Side-chain changes in a minibinder against a plant lipid-recognition domain

The site on this target, an MD-2-related lipid-recognition domain-containing protein from flowering plants (Mesangiospermae), offers little charge to pair with. It is largely aromatic rings, prolines and aliphatic side chains spread over strands and loops. A binder has to cover that uneven, greasy surface while accommodating the polar backbone groups within it.

The target sequence is: MTFAEKGADYPVKVSGVNMSPYPIERGKPATFDISATTGDQISKGKLVIDVNYFFLHVHHGVYDLCEETSCPVYVGDFVLSHQQTLPSFTPPGSYTLTMQMIGEDGKQLTCITFGFSIGFVPVADN

The starting design, a helical minibinder of 63 residues, is: SQFSPKEEIEWLRRFVGIADLVANDPAMRARVEAEVGKDRADGVQEYLRDNKVDAEAFLKKLQ

Predicted starting complex, target first:
Amino acid sequence: MTFAEKGADYPVKVSGVNMSPYPIERGKPATFDISATTGDQISKGKLVIDVNYFFLHVHHGVYDLCEETSCPVYVGDFVLSHQQTLPSFTPPGSYTLTMQMIGEDGKQLTCITFGFSIGFVPVADN
Amino acid sequence: SQFSPKEEIEWLRRFVGIADLVANDPAMRARVEAEVGKDRADGVQEYLRDNKVDAEAFLKKLQ
Repeated sequence: MTFAEKGADYPVKVSGVNMSPYPIERGKPATFDISATTGDQISKGKLVIDVNYFFLHVHHGVYDLCEETSCPVYVGDFVLSHQQTLPSFTPPGSYTLTMQMIGEDGKQLTCITFGFSIGFVPVADN
Repeated sequence: SQFSPKEEIEWLRRFVGIADLVANDPAMRARVEAEVGKDRADGVQEYLRDNKVDAEAFLKKLQ
């Protein structure tokens, strides 16, 4: 799916974002898979997730990077997986997720943004 | 990952705040309408209004 880098010259280059299941449903688990390449070994770090509902900031989470992928991450390709269950009160509309990887020295390894939608109350089968 | 009790309280407060903004702040309503159109913005506002009472009741129960 479509994503955007919020800066340039990151040591970690994201090549893809996948959500499963899609569409995401409130109250059920969703997995965000990030495919990336690192030029440097990553031994420790943080995954920082910020979510906006339209222009409103509604969620901030900090997670151990090494629970989201296998550490150490050797130079080359890797996948980062984050699973989240959305609350049953999650309103319908447009959401933007900003994901940062932060290294053990506090350096920003990457920052990407991508969107997803939560639909209104169940639609007719199509 | 599931929300902790503290995260649920924060989310419910956020939900109530969002409902109030969409109902009462023209800038928020205009942004929603610009992104999803008038009919869906009405649907968003209705959903938030209809569930705000339950969210407030649940907050009182958790606090």

All structures and binding changes here are a model's predictions for each variant, not measurements.

At the start, the binder's Ser1 hydrogen bonds to the target from Gln83 to Thr85. Helix 1 lays Trp11, Leu12 and Phe15 against the target loop bearing Pro87, Phe89 and Pro91, and brings Ile18 to the target's Tyr53. Helix 2 gathers around the target's Phe54 and Phe55, while helix 3 runs past its Phe120, Pro92, Pro91 and Phe89. This design is the first running best.

Trial 1 is F3V/E35R/Y47L. Should these mutations be adopted, the target is predicted to be held far more weakly. In the running best, the binder's Phe3 rests on the target's Pro87, Glu35 on its Phe54, and Tyr47 on its Pro91 and Pro92. The variant has no reliable placement, so its contacts cannot be read. Aromatic rings stack well on proline, and their removal is a plausible cost, but the charge reversal could matter too.

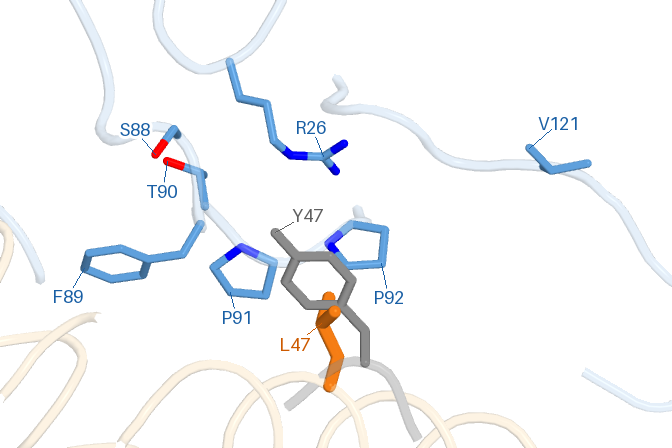
Y47L, with the old side chain in gray, the new one in orange, and target residues including Phe89, Pro91 and Pro92 in blue. The close-ups each come from a single predicted structure, whose polar contacts are dashed; the text follows the consensus of the predictions, so the two can differ.

In trial 2, the computed outcome of R31W is a complex about as stable as before. The binder's Arg31 lies against the target's Phe54 and Phe55, and tryptophan does the same, with some contacts gained and lost elsewhere. The hydrocarbon stem of arginine may already supply what these rings need. The mutation is not kept.

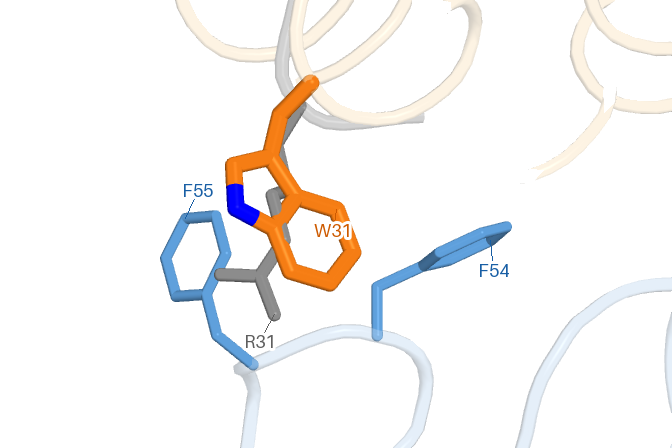
R31W beside the target's Phe54 and Phe55.

Trial 3 tries Y47Q, and binding drops sharply, per the model. The binder ring that covered the target's Pro91 and Pro92 becomes a flexible polar amide, and no dependable pose emerges. Since this mutation stands alone, it suggests that covering those prolines is an important part of the interface.

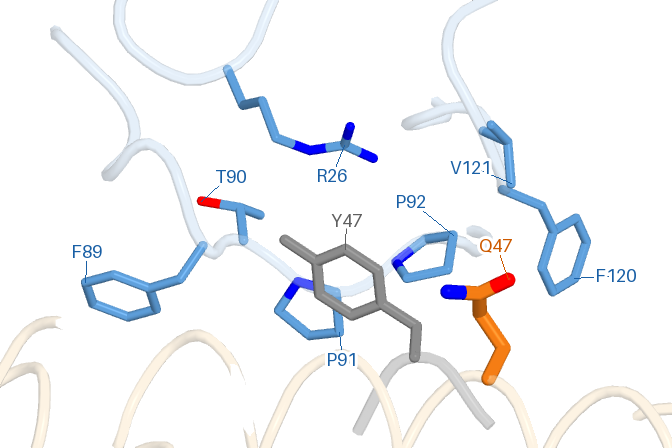
Y47Q with the target's Phe89, Pro91, Pro92 and Phe120.

Should W11Y/E35Y/V44W be adopted, as in trial 4, the expected hold on the target is far weaker. Beforehand, the binder's Trp11 touches the target's Pro87, Phe89 and Pro91, Glu35 meets its Phe54, and Val44 sits against its Pro92 and Phe120. The new arrangement is uncertain. Tryptophan may be too bulky for the space valine fills, though no single mutation can be blamed.

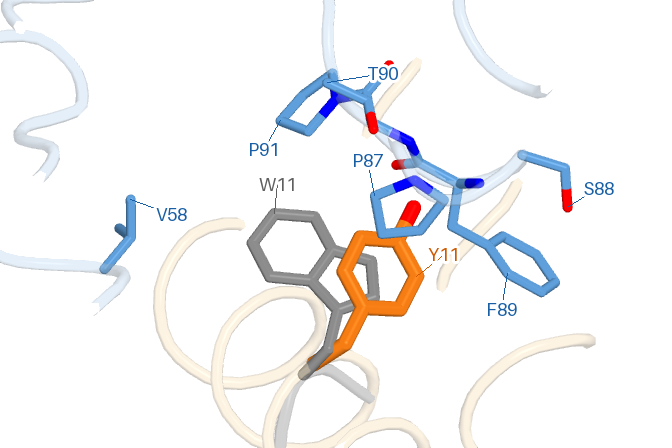
W11Y, with the variant laid onto the earlier design's pose, near the target's Val58, Pro87, Phe89 and Pro91.

The predicted outcome of W11I, in trial 5, is a less stable complex. The binder gives up the broad indole that spanned the target's Pro87, Phe89 and Pro91, and can no longer be placed with confidence. Either the lost surface or the shape of isoleucine, which branches right next to the helix backbone, might be responsible.

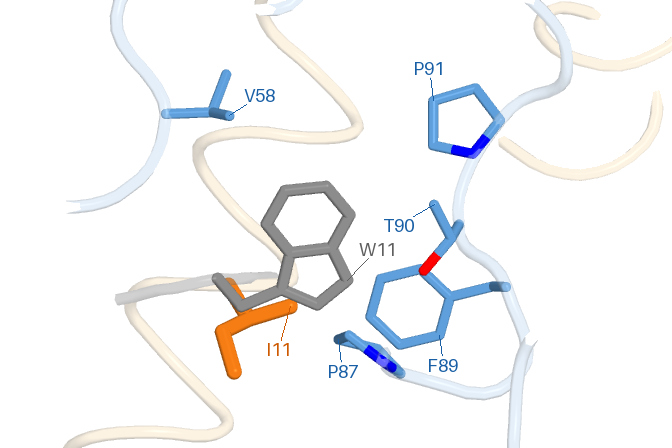
W11I among the target's Val58, Pro87, Phe89 and Pro91.

Trial 6 tries R14E/R40Y/L48R, and modelled binding falls steeply. In the running best, the binder's Arg14 hydrogen bonds to the backbone of the target's His57 and leans on its Val58, Arg40 lies along its Phe120, and Leu48 touches its Pro91. The variant yields no trustworthy structure. Glutamate cannot replace arginine as a hydrogen bond donor, and a charge replacing leucine may be hard to bury, so there are several possible causes.

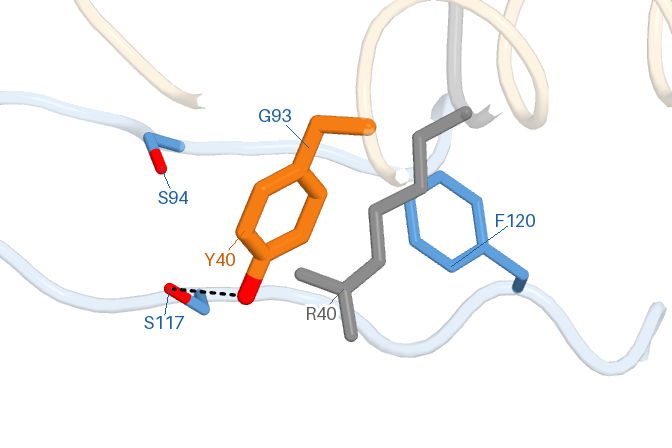
R40Y near the target's Gly93, Ser94, Ser117 and Phe120.

With V44Y adopted in trial 7, the target is predicted to be held much more loosely. The binder's compact Val44 fits against the target's Pro92 and Phe120, whereas the tyrosine variant finds no convincing pose. Crowding is the likely reason, which would also fit the tryptophan placed here in trial 4.

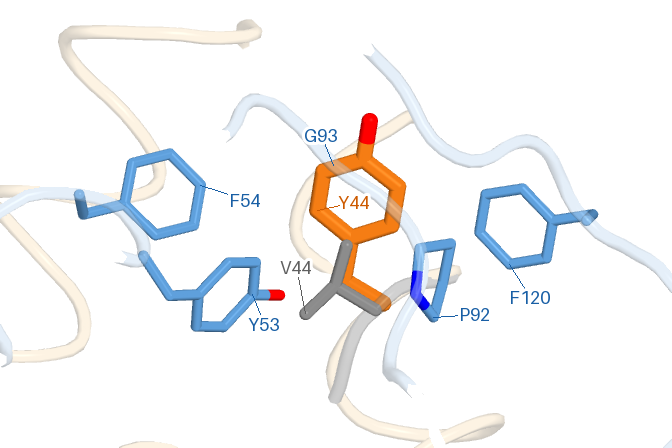
V44Y with the target's Tyr53, Phe54, Pro92 and Phe120.

Trial 8 takes L48R alone, and the computed outcome is a greatly destabilized complex. The binder's Leu48 gives the target's Pro91 a nonpolar partner. Where arginine would sit is unresolved, but it would probably have to shed water with no countercharge nearby. This mutation suffices for a loss like that of trial 6, although that does not clear the other two made there.

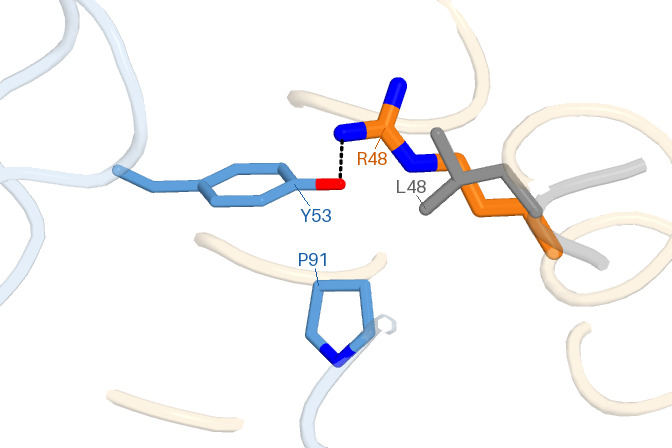
L48R beside the target's Tyr53 and Pro91.

Trial 9 tries W11S, and binding holds about steady, per the model. The binder's Ser11 still touches the target's Pro87 but no longer reaches its Phe89 or Pro91. That proline gains the binder's Ile18 as a neighbor and loses Tyr47. The indole thus seems dispensable, and isoleucine's trouble in trial 5 looks more a matter of shape than of size. The starting design remains the running best.

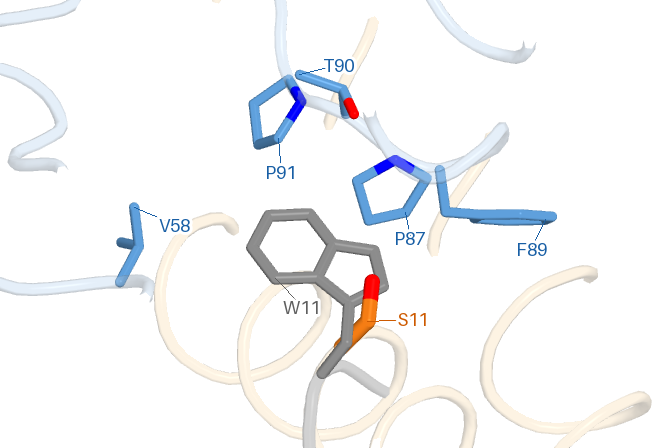
W11S with the target's Val58, Pro87, Phe89 and Pro91.

Should Y47L be adopted by itself, as in trial 10, the predicted hold on the target is weaker. Leucine is nonpolar but lacks the flat face that the binder's Tyr47 presents to the target's Pro91 and Pro92, and the pose is again uncertain. The loss is milder than with glutamine, suggesting that hydrophobicity does part of the ring's job. It is also milder than in trial 1, so the accompanying mutations there probably added to the damage.

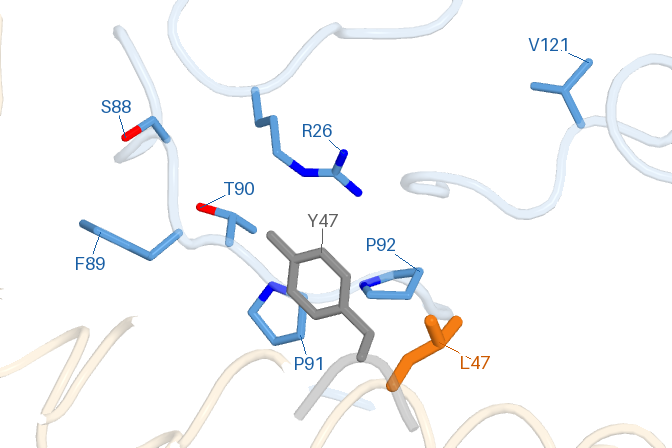
Y47L alongside the target's Phe89, Thr90, Pro91 and Pro92.

For S1Y/R31V/E35Y, in trial 11, the modelled outcome is a less stable complex. The binder's Ser1 had bonded through its backbone to the target's Gln83, Gln84 and Thr85, while Arg31 and Glu35 flanked the target's Phe54. Tyrosine could in principle keep those backbone bonds, and without a reliable new pose the contacts do not explain the loss.

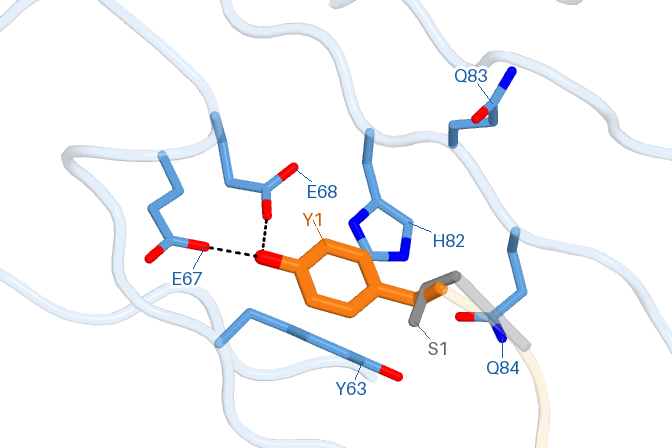
S1Y near the target's Tyr63, His82, Gln83 and Gln84.

Trial 12 tries I18S, and predicted binding rises. The binder's Ser18 touches the target's Tyr53, as isoleucine did, and the differences appear elsewhere. The binder's Phe3 gains the target's His59 and Gln84, and Trp11 trades packing against the target's Phe89 and Pro91 for its Val58. A small resettling of the binder may be involved, but similar shifts brought no benefit in trial 2, so the cause is unclear. I18S enters the running best.

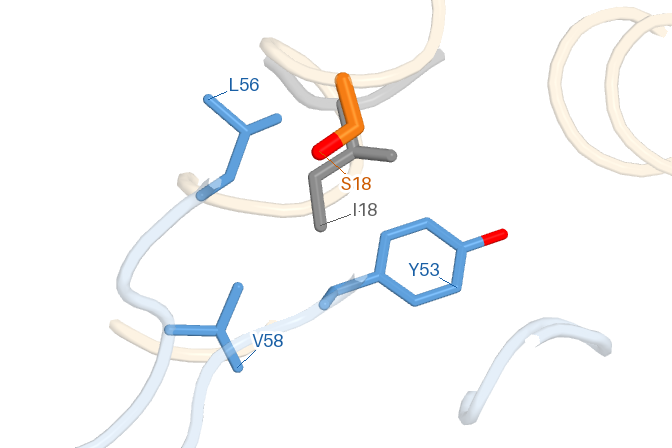
I18S beside the target's Tyr53, Leu56 and Val58.

With W11M adopted in trial 13, the target is expected to be held more tightly. In the running best, the binder's Trp11 contacts the target's Val58, His59, Pro87 and Thr90 and hydrogen bonds to the backbone of its Phe89. Methionine gives up that bond and nestles against His59, Pro87 and Phe89. The binder's Phe3, Glu8 and Val44 also pick up the target's Leu86, Phe89 and Phe54, respectively, while Asn51 slips off Phe89. A flexible, unbranched chain plausibly follows this surface better than a rigid indole. W11M is carried forward with I18S.

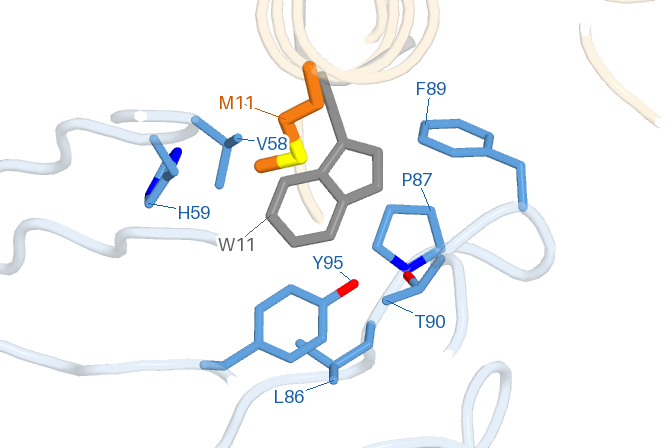
W11M among the target's Val58, His59, Leu86, Pro87 and Phe89.

The computed outcome of L12I, in trial 14, is an essentially unchanged complex. Either isomer reaches the target's Phe89, and although the binder's Glu8 and Met11 lose touch with the target's Pro87, little seems to follow. A nonpolar neighbor for the ring may be enough here. Leucine stays.

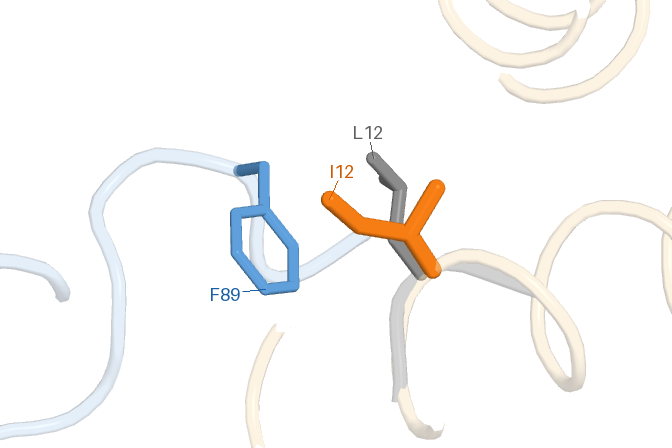
L12I next to the target's Phe89.

Trial 15 tries M11V, and binding drops heavily, per the model. The binder's Val11 keeps the target's Phe89 but falls short of its His59 and Pro87, and the binder's Phe3 and Leu48 lose the target's Leu86 and Tyr53, respectively. Short reach alone is an unlikely explanation, since serine was tolerated in the starting design. Valine and isoleucine both branch at the beta carbon, which may sit badly in this stretch of helix. Methionine stays.

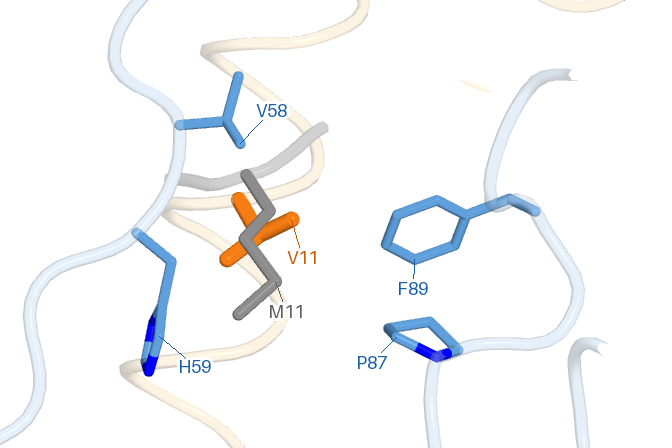
M11V with the target's Val58, His59, Pro87 and Phe89.

Should S18I/V32I/N51L be adopted, as in trial 16, the target is predicted to be held far more tightly. The binder's restored Ile18 touches the target's Leu56 as well as Tyr53, and Ile32 keeps valine's contact with the target's Phe54. Where the binder's Asn51 had no steady partner, Leu51 settles on the target's Phe89. One turn away, the binder's Tyr47 now touches that ring too and hydrogen bonds to the target backbone at Phe89 and Thr90. Some contacts lapse, including that of the binder's Leu21 with the target's Leu56. Better enclosure of Phe89 is an attractive explanation, but the mutations arrive together and none can take the credit alone. All are kept.

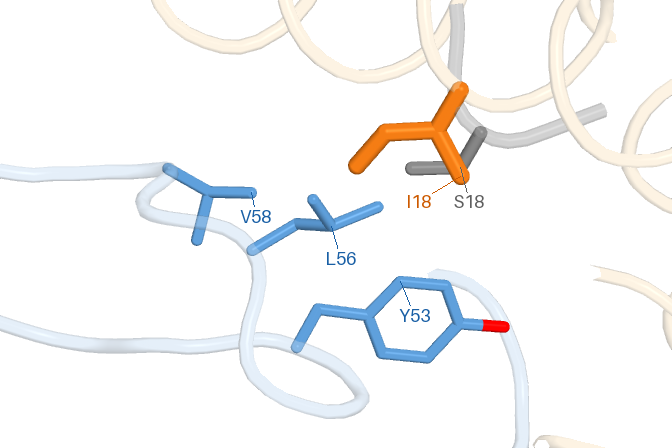
S18I beside the target's Tyr53, Leu56 and Val58.

This variant is the best overall and is predicted to bind far better than the start. With position 18 back to isoleucine, its net change is W11M/V32I/N51L.

The final sequence is: SQFSPKEEIEMLRRFVGIADLVANDPAMRARIEAEVGKDRADGVQEYLRDLKVDAEAFLKKLQ

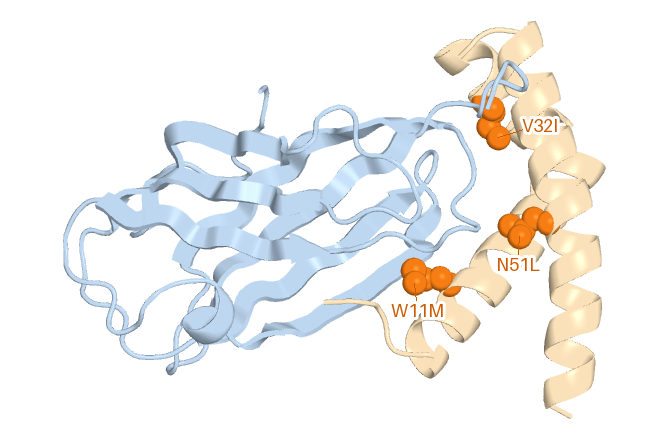
The whole final complex, with the target in pale blue, the binder in pale orange, and the side chains of W11M/V32I/N51L as orange spheres.

The predictions favor a binder that closely covers the target loop from Pro87 to Pro92. The clearest demands fall on binder helix 3: a tyrosine at 47 to lie over the prolines and bond to the loop backbone, a compact nonpolar residue at 44, and an uncharged aliphatic one at 48. At binder position 11, flexible methionine does best. Leu51 against the target's Phe89, Ile32 against its Phe54 and Ile18 against its Tyr53 and Leu56 are favored as a set, though serine did better at 18 in an earlier background. The hydrogen bonds from the binder's Ser1 and Arg14 largely persist, but neither position was changed alone.

The predictions argue against removing the binder's ring at 47, putting a large aromatic at 44 or arginine at 48, and using a beta-branched side chain at 11. Extra aromatic bulk at 31 brings no modelled gain. Greasy as this site is, it appears to reward nonpolar side chains for their fit more than for their size.